Researcher: The target is a lipoprotein, or possibly one domain of it: MRRFLLLIAPLVLFGCSRPEAQPDPTAPPAQPPAPAAASAEAEAPALQATAVDPLFAAVTAEAELPAAMLNRYVMALLNRDHKGADAAWTFPPRDARSADDAALRQLENVRSLRLTTGSPIARDGHQPPQLLEIPVQVRAATTQGTFRFGGWYRVQPSSDGRAWQIQSAQLRPTLD

The starting design is a 77-residue minibinder: DREVREIKRELRAYEKQGNPDFDELIEQVRELLRRIKRVDDDGGGESPRAKAARRKKLITQAKFILMVLKIQDARNQ

Structure prediction before any mutation:
């Protein structure tokens, strides 16, 4: 037969049992313990649920989006990674002087480059679009001063459809 | 001074070419020269050091635009 366990009076105790009271903010934020044990699955379903933005549908959904690819390109320029920078172009320029963005590529003593991108503009009649114009602003901090550009990069699919590549650019300096 | 005279001399060379593709860049240099003149003419309460720094920033910007003009001109050839 069952034994009922007599429950002890649960009545007490309600109180401020955590008067956390304003520990000073110099304590390092305790990261919530990430239960790493809970995370081994759900990869495939998330991929199936992801809708492709029709604007970018000419390239596989796993590819870097144009804004991210352009940020990586600008970081390659900052780091003087000429091979990485040229690899972003469908047709790499012969040299920095012949590039569509030659004024940016020829800057000396660059300490930082910041890229801001605007909303992509479809520049052909294809569905999905195969030529996107990405409005950009670039700020270059150099030892000689800060210089700004405005303009665009046009991007198109790689031949295998797995990446966005720079097809052309136009940058003009802008004044403060 | 010498730097402003050099900027004006280079600007006149591009103006003489008459290439409409340079018109926006030429106007940017003209505007920077106007700003430099306003700094030179301003007798306000700005310290001489702050005035000189502001003037140098404008000169640096004008030289940058002239560099962009030179690059664009070379690519057009």

Where does it sit?

Modeller: Its second and third helices lie against a site that includes the target's Ala99 to Leu107, Phe147, Phe149 and Arg172 to Asp176. Residues numbered above 77 always belong to the target, and mutations to the binder. All structures and binding effects here are computed, not measured. Each mutant is built on, and compared with, the incumbent, the best design so far.

Researcher: Do M67K and V68K together weaken or strengthen the binder's grip?

Modeller: They weaken it greatly in the prediction. In helix 3, Met67 grazed the target's Leu107, and Val68 rested on Ala103 and Pro173. The mutant has no reliable placement, perhaps because this nonpolar patch cannot accommodate two charges.

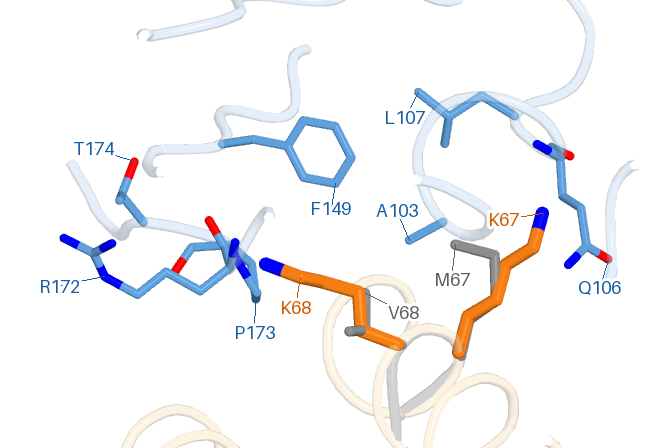
M67K and V68K overlaid on the earlier pose near Ala103, Leu107 and Pro173, with old side chains gray, new ones orange and target residues blue. Here and below, any dashes link polar atoms that lie close in one sampled model; the description keeps to bonds found in a majority of the models.

Researcher: Is the I65L mutant a stronger binder?

Modeller: No, it is predicted to be far weaker. Both side chains touch the target's Pro173 from helix 3, so the contacts don't explain it. Isoleucine's branching close to the backbone may fit better.

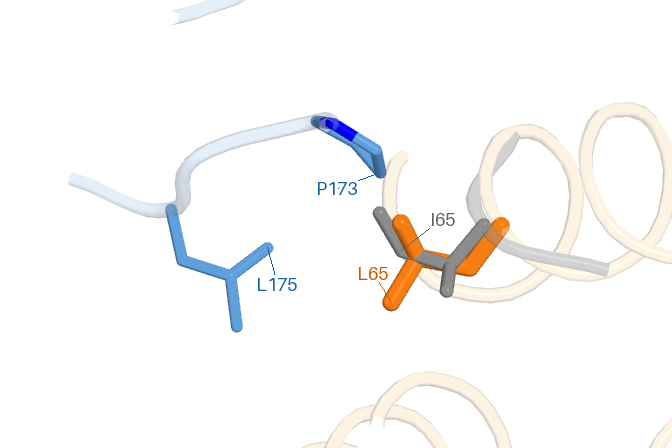
I65L beside the target's Pro173 and Leu175.

Researcher: What about A13H with Q72E? Worth it?

Modeller: Probably, yes. A gain in binding is predicted, and this becomes the incumbent. Neither position 13 in helix 1 nor 72 in helix 3 touches the target consistently, before or after, so the cause is unclear.

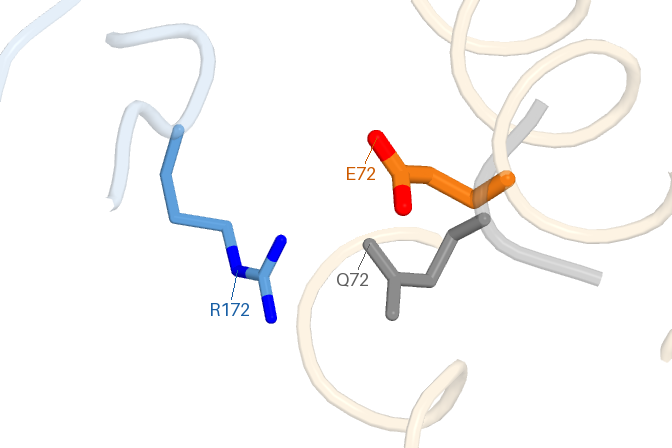
Q72E with the target's Arg172.

Researcher: What do L25A, F64L and I65V do to the grip?

Modeller: They loosen the modelled grip severely. Position 25 in helix 2 leaves the target's Pro173, Val65 only brushes it, and Leu64 lacks the phenylalanine's reach to Leu107. The binder shifts, and three smaller side chains probably leave the interface underfilled.

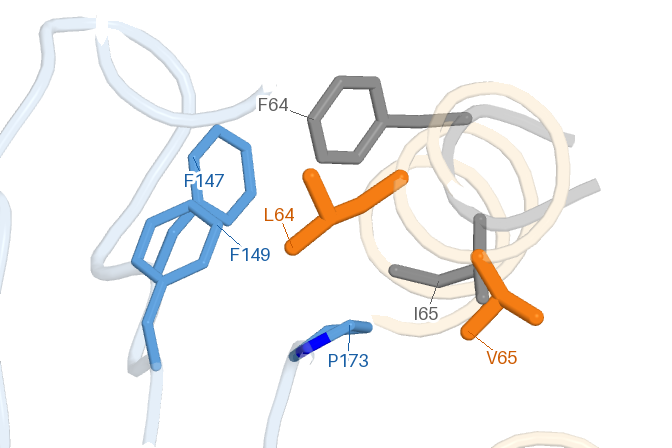
F64L and I65V near Phe147, Phe149 and Pro173, with the old binder overlaid on the new pose.

Researcher: Does the Q28F, F64W, R75N mutant bind more strongly?

Modeller: No, much more weakly by prediction, with no dependable pose. Gln28 hydrogen-bonded to the target's Pro173 backbone, Phe64 nestled among Leu107, Phe147, Phe149 and Pro173, and Arg75 paired with Asp100. Any of these changes could be responsible.

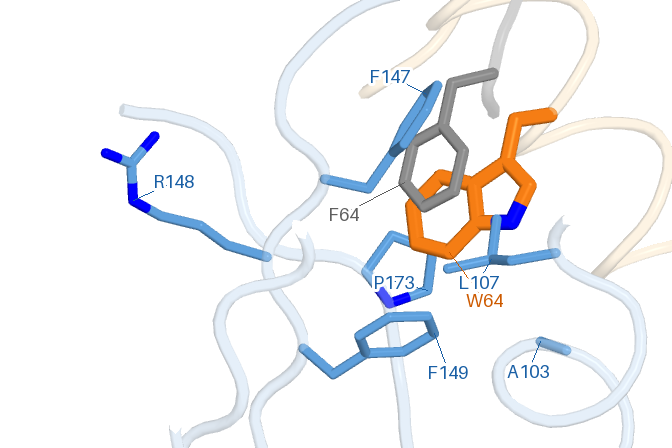
F64W amid the target's Leu107, Phe147, Phe149 and Pro173.

Researcher: Is T60N worth making?

Modeller: Probably, since binding is predicted to improve, and it joins the incumbent. Thr60 in helix 3 leaned on the target's Gln144 and Phe147. Asn60 instead hydrogen-bonds to the Gln144 backbone, a plausible benefit of its longer polar side chain.

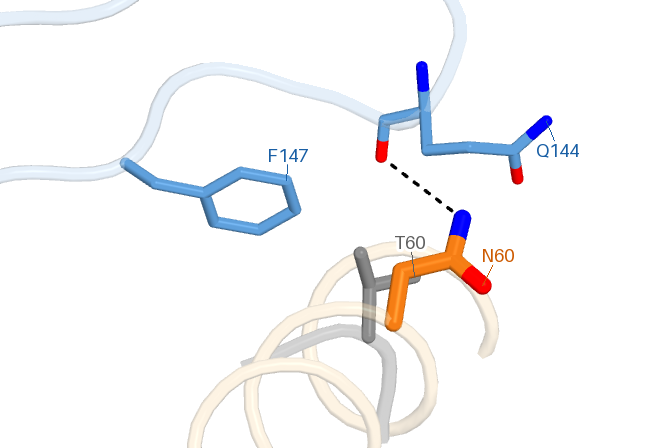
T60N beside the target's Gln144 and Phe147.

Researcher: Does F64D tighten or loosen the hold?

Modeller: It loosens it drastically in the model, leaving no credible pose. Phe64's ring lay in the target's hydrophobic hollow around Phe147 and Phe149. Aspartate would fill little of that space and bury a charge there.

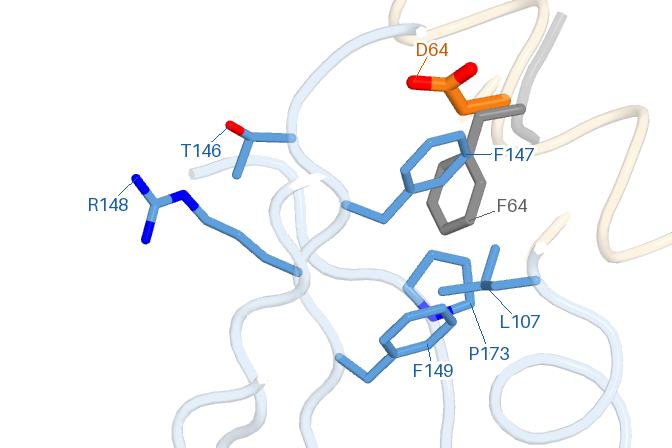
F64D among the target's Leu107, Phe147, Phe149 and Pro173.

Researcher: Do Q61R, F64W and R75Y make a stronger binder?

Modeller: No, a far weaker one is predicted, and its placement is uncertain. Gln61 lay against the target's Phe147, while Arg75 engaged Ala99, Asp100 and Ala102. Tryptophan may crowd Phe64's hollow, but both mutants carrying it also remove Arg75, so I can't single it out.

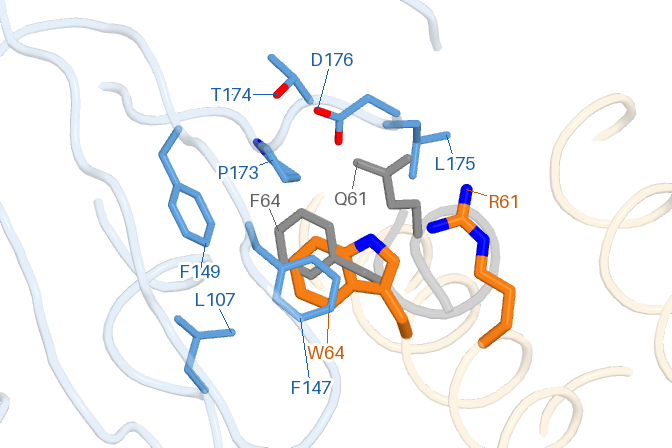
F64W and Q61R near the target's Phe147, Phe149, Pro173 and Leu175.

Researcher: Would L25Y pay off?

Modeller: Not for binding, where little change is expected. Tyrosine covers the target's Pro173 as leucine did, its ring finding no new partner. Leu25 stays.

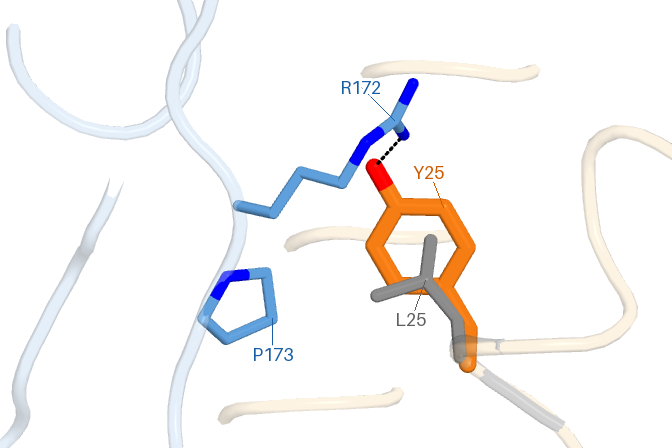
L25Y beside the target's Arg172 and Pro173.

Researcher: Do N60T and I71V strengthen or weaken the grip?

Modeller: Neither, the computed grip is essentially unchanged. Thr60 trades the hydrogen bond to the target's Gln144 for contact with Phe147. Val71 in helix 3 keeps Ala102 and Ala103 but loses Gln106. That bond seems dispensable in this pairing, and the incumbent stands.

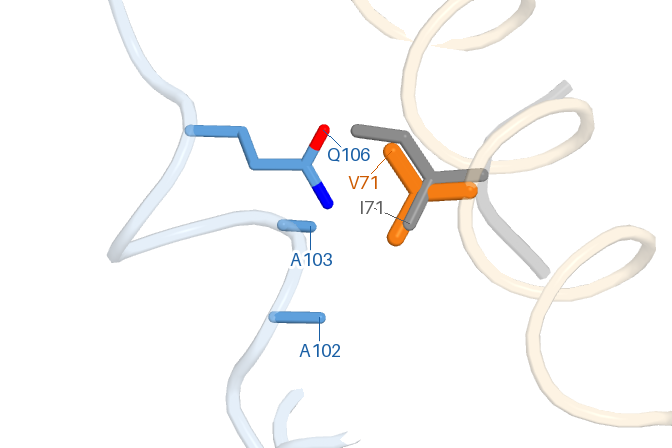
I71V facing the target's Ala102, Ala103 and Gln106.

Researcher: Is the N60I, I71V mutant any stronger?

Modeller: No, it is predicted to bind about as well, so it isn't kept. Ile60 also swaps the hydrogen bond for the target's Phe147, and here Val71 retains all three of isoleucine's partners. Nonpolar contact at 60 may offset the missing bond.

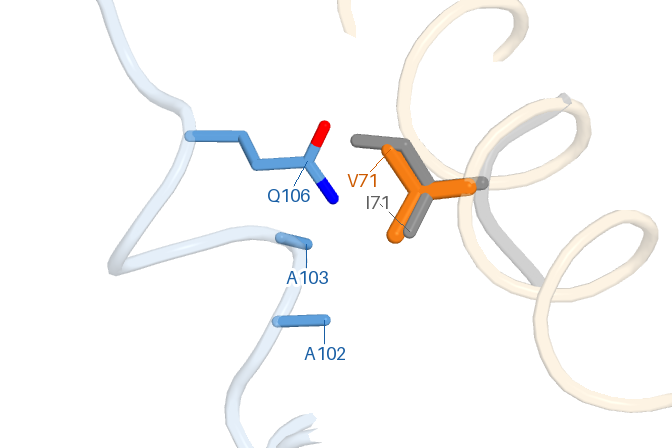
I71V against the target's Ala102, Ala103 and Gln106.

Researcher: How about E24Y? Worth it?

Modeller: Probably not; binding is predicted to fall. Glu24 in helix 2 formed a salt bridge with the target's Arg172, whereas tyrosine makes no lasting contact. Losing that charge pair without a replacement is the likely cost.

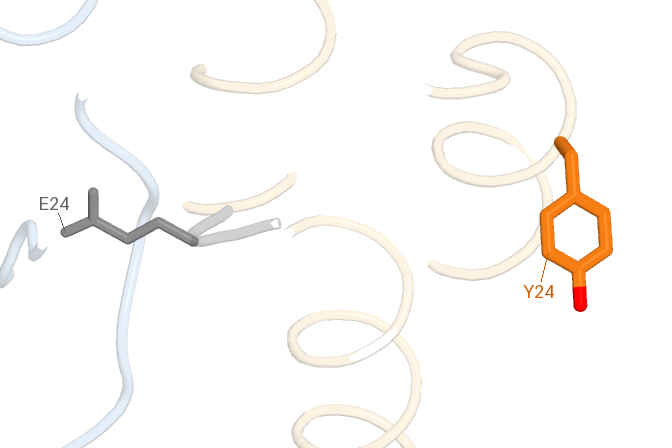
E24Y with the old binder overlaid on the new pose and no target residue near enough to draw.

Researcher: Which way do N60H and I71N move the grip?

Modeller: They weaken it, the model suggests. His60 touches the target's Gln144 and Phe147 without the hydrogen bond. Asn71 reaches Arg97 and bonds to Gln106 but leaves Ala102 and Ala103, which probably prefer a nonpolar neighbour. The binder's Glu24 also loses its salt bridge, so the cause may be shared.

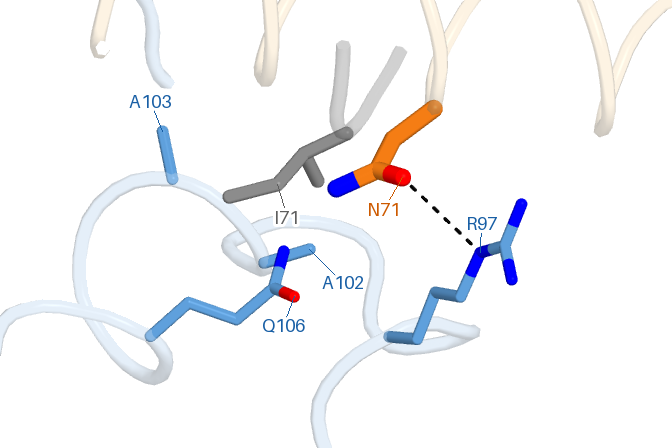
I71N near the target's Arg97, Ala102, Ala103 and Gln106.

Researcher: Is the L25M, I65V, M67F mutant a stronger binder?

Modeller: Yes, stronger by prediction, and it becomes the incumbent. Met25 spans the target's Pro173 and now Arg172, and Val65 keeps Pro173. Where Met67 only skimmed Leu107, Phe67 covers it along with Ala103 and Gln106. Arg172 loses the binder's Glu24 but pairs with Glu72. Broader packing probably helps, though no one mutation can take the credit.

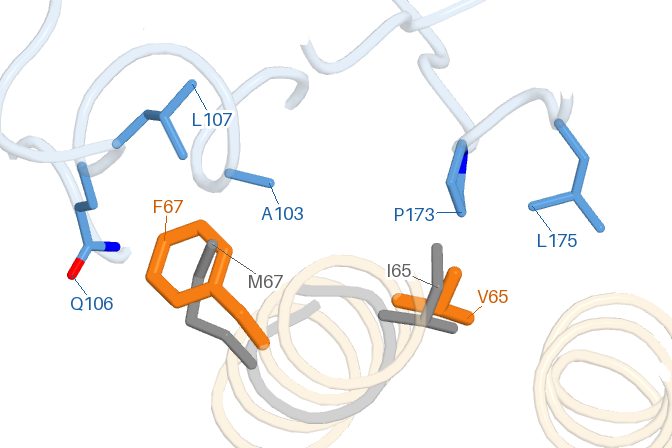
M67F and I65V beside the target's Ala103, Gln106, Leu107 and Pro173.

Researcher: Are L32E, Q61R and I71P worth trying?

Modeller: Probably not; a steep fall in binding is predicted, with no trustworthy pose. Leu32 touched the target's Leu175, Gln61 bonded to the Thr146 backbone, and Ile71 lay on Ala102 and Ala103. Charge beside a leucine, a longer residue at 61 or proline disrupting helix 3 could each contribute.

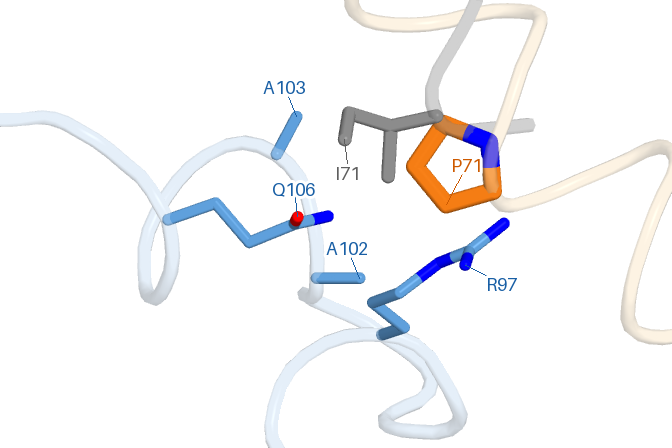
I71P near the target's Ala102, Ala103 and Gln106.

Researcher: Do I71V and E72M firm up or loosen the hold?

Modeller: Neither, the modelled hold is much the same, and the incumbent remains. Val71 preserves isoleucine's contacts. Met72 gives up the salt bridge but still lies along the target's Arg172, so packing there may matter as much as charge.

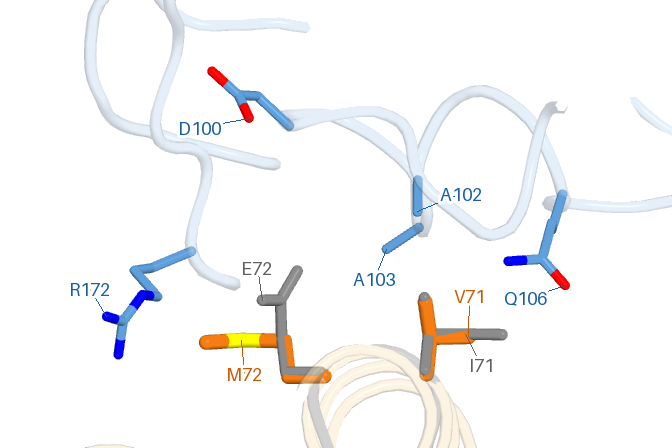
I71V and E72M with the target's Ala102, Ala103, Gln106 and Arg172.

Researcher: Is binding stronger with F64Y, V65M and R75K?

Modeller: No, it is expected to be far weaker, and no convincing pose emerges. Tyrosine adds a hydroxyl in the target's hydrophobic hollow, methionine lengthens the side chain against Pro173, and lysine may not reproduce Arg75's bonds to Ala99 and Asp100. Their effects can't be separated.

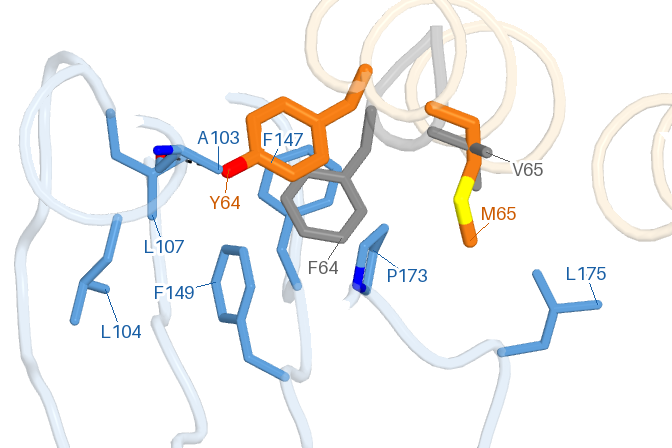
F64Y and V65M near the target's Leu107, Phe147, Phe149 and Pro173.

Researcher: And Q28K, is that worth it?

Modeller: Probably not; predicted binding drops sharply. From helix 2, Gln28 bonded to the target's Pro173 backbone and touched Leu175, while lysine holds neither. The binder's Met25 and Leu32 lose their contacts too, and helix 1 meets Leu175 instead. The glutamine seems to anchor helix 2.

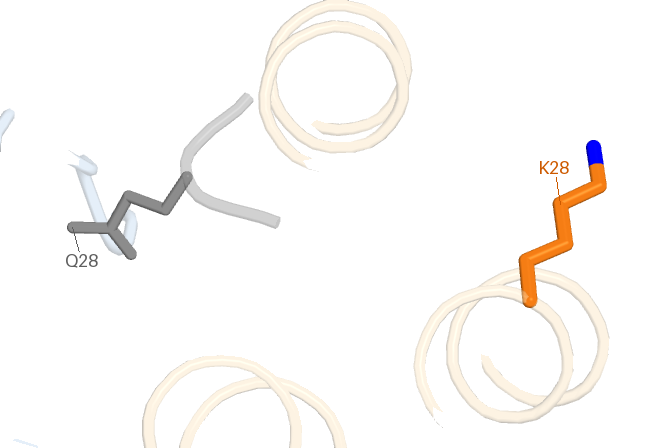
Q28K with the old binder overlaid on the new pose and no target residue within drawing range.

Researcher: Which design comes out best?

Modeller: The one carrying A13H, L25M, T60N, I65V, M67F and Q72E. It is predicted to bind far better than the start, with a confidently modelled interface: DREVREIKRELRHYEKQGNPDFDEMIEQVRELLRRIKRVDDDGGGESPRAKAARRKKLINQAKFVLFVLKIEDARNQ

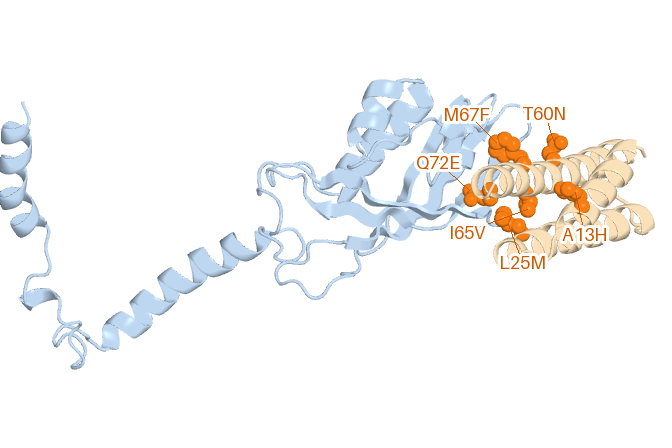
The whole final complex, target pale blue and binder pale orange, with side chains that differ from the start as orange spheres.

Researcher: So what does this target want from a binder?

Modeller: The predictions favor a closely fitted hydrophobic centre. On the binder, that means Phe64 in the hollow around the target's Phe147 and Phe149, valine or isoleucine at 65 and Val68 against Pro173, and isoleucine or valine at 71 over Ala102 and Ala103. Phe67 extends that cover, Leu32 meets Leu175, and 25 suits a sizeable hydrophobic residue.

Around it, they favor polar side chains that reach the target's backbone: Gln28 to Pro173, Gln61 to Thr146, and Arg75 to Ala99, with a salt bridge to Asp100. Asn60 bonding to Gln144 is favored too, though that position is more forgiving. The target's Arg172 appears to want a partner, by charge or packing, from 24 or 72.

They argue against aspartate at 64, leucine at 65, lysine at 28 and tyrosine at 24, each tested alone. Combined mutations also caution against other replacements for Phe64, charges in the nonpolar centre, proline in helix 3, and shrinking several central side chains at once.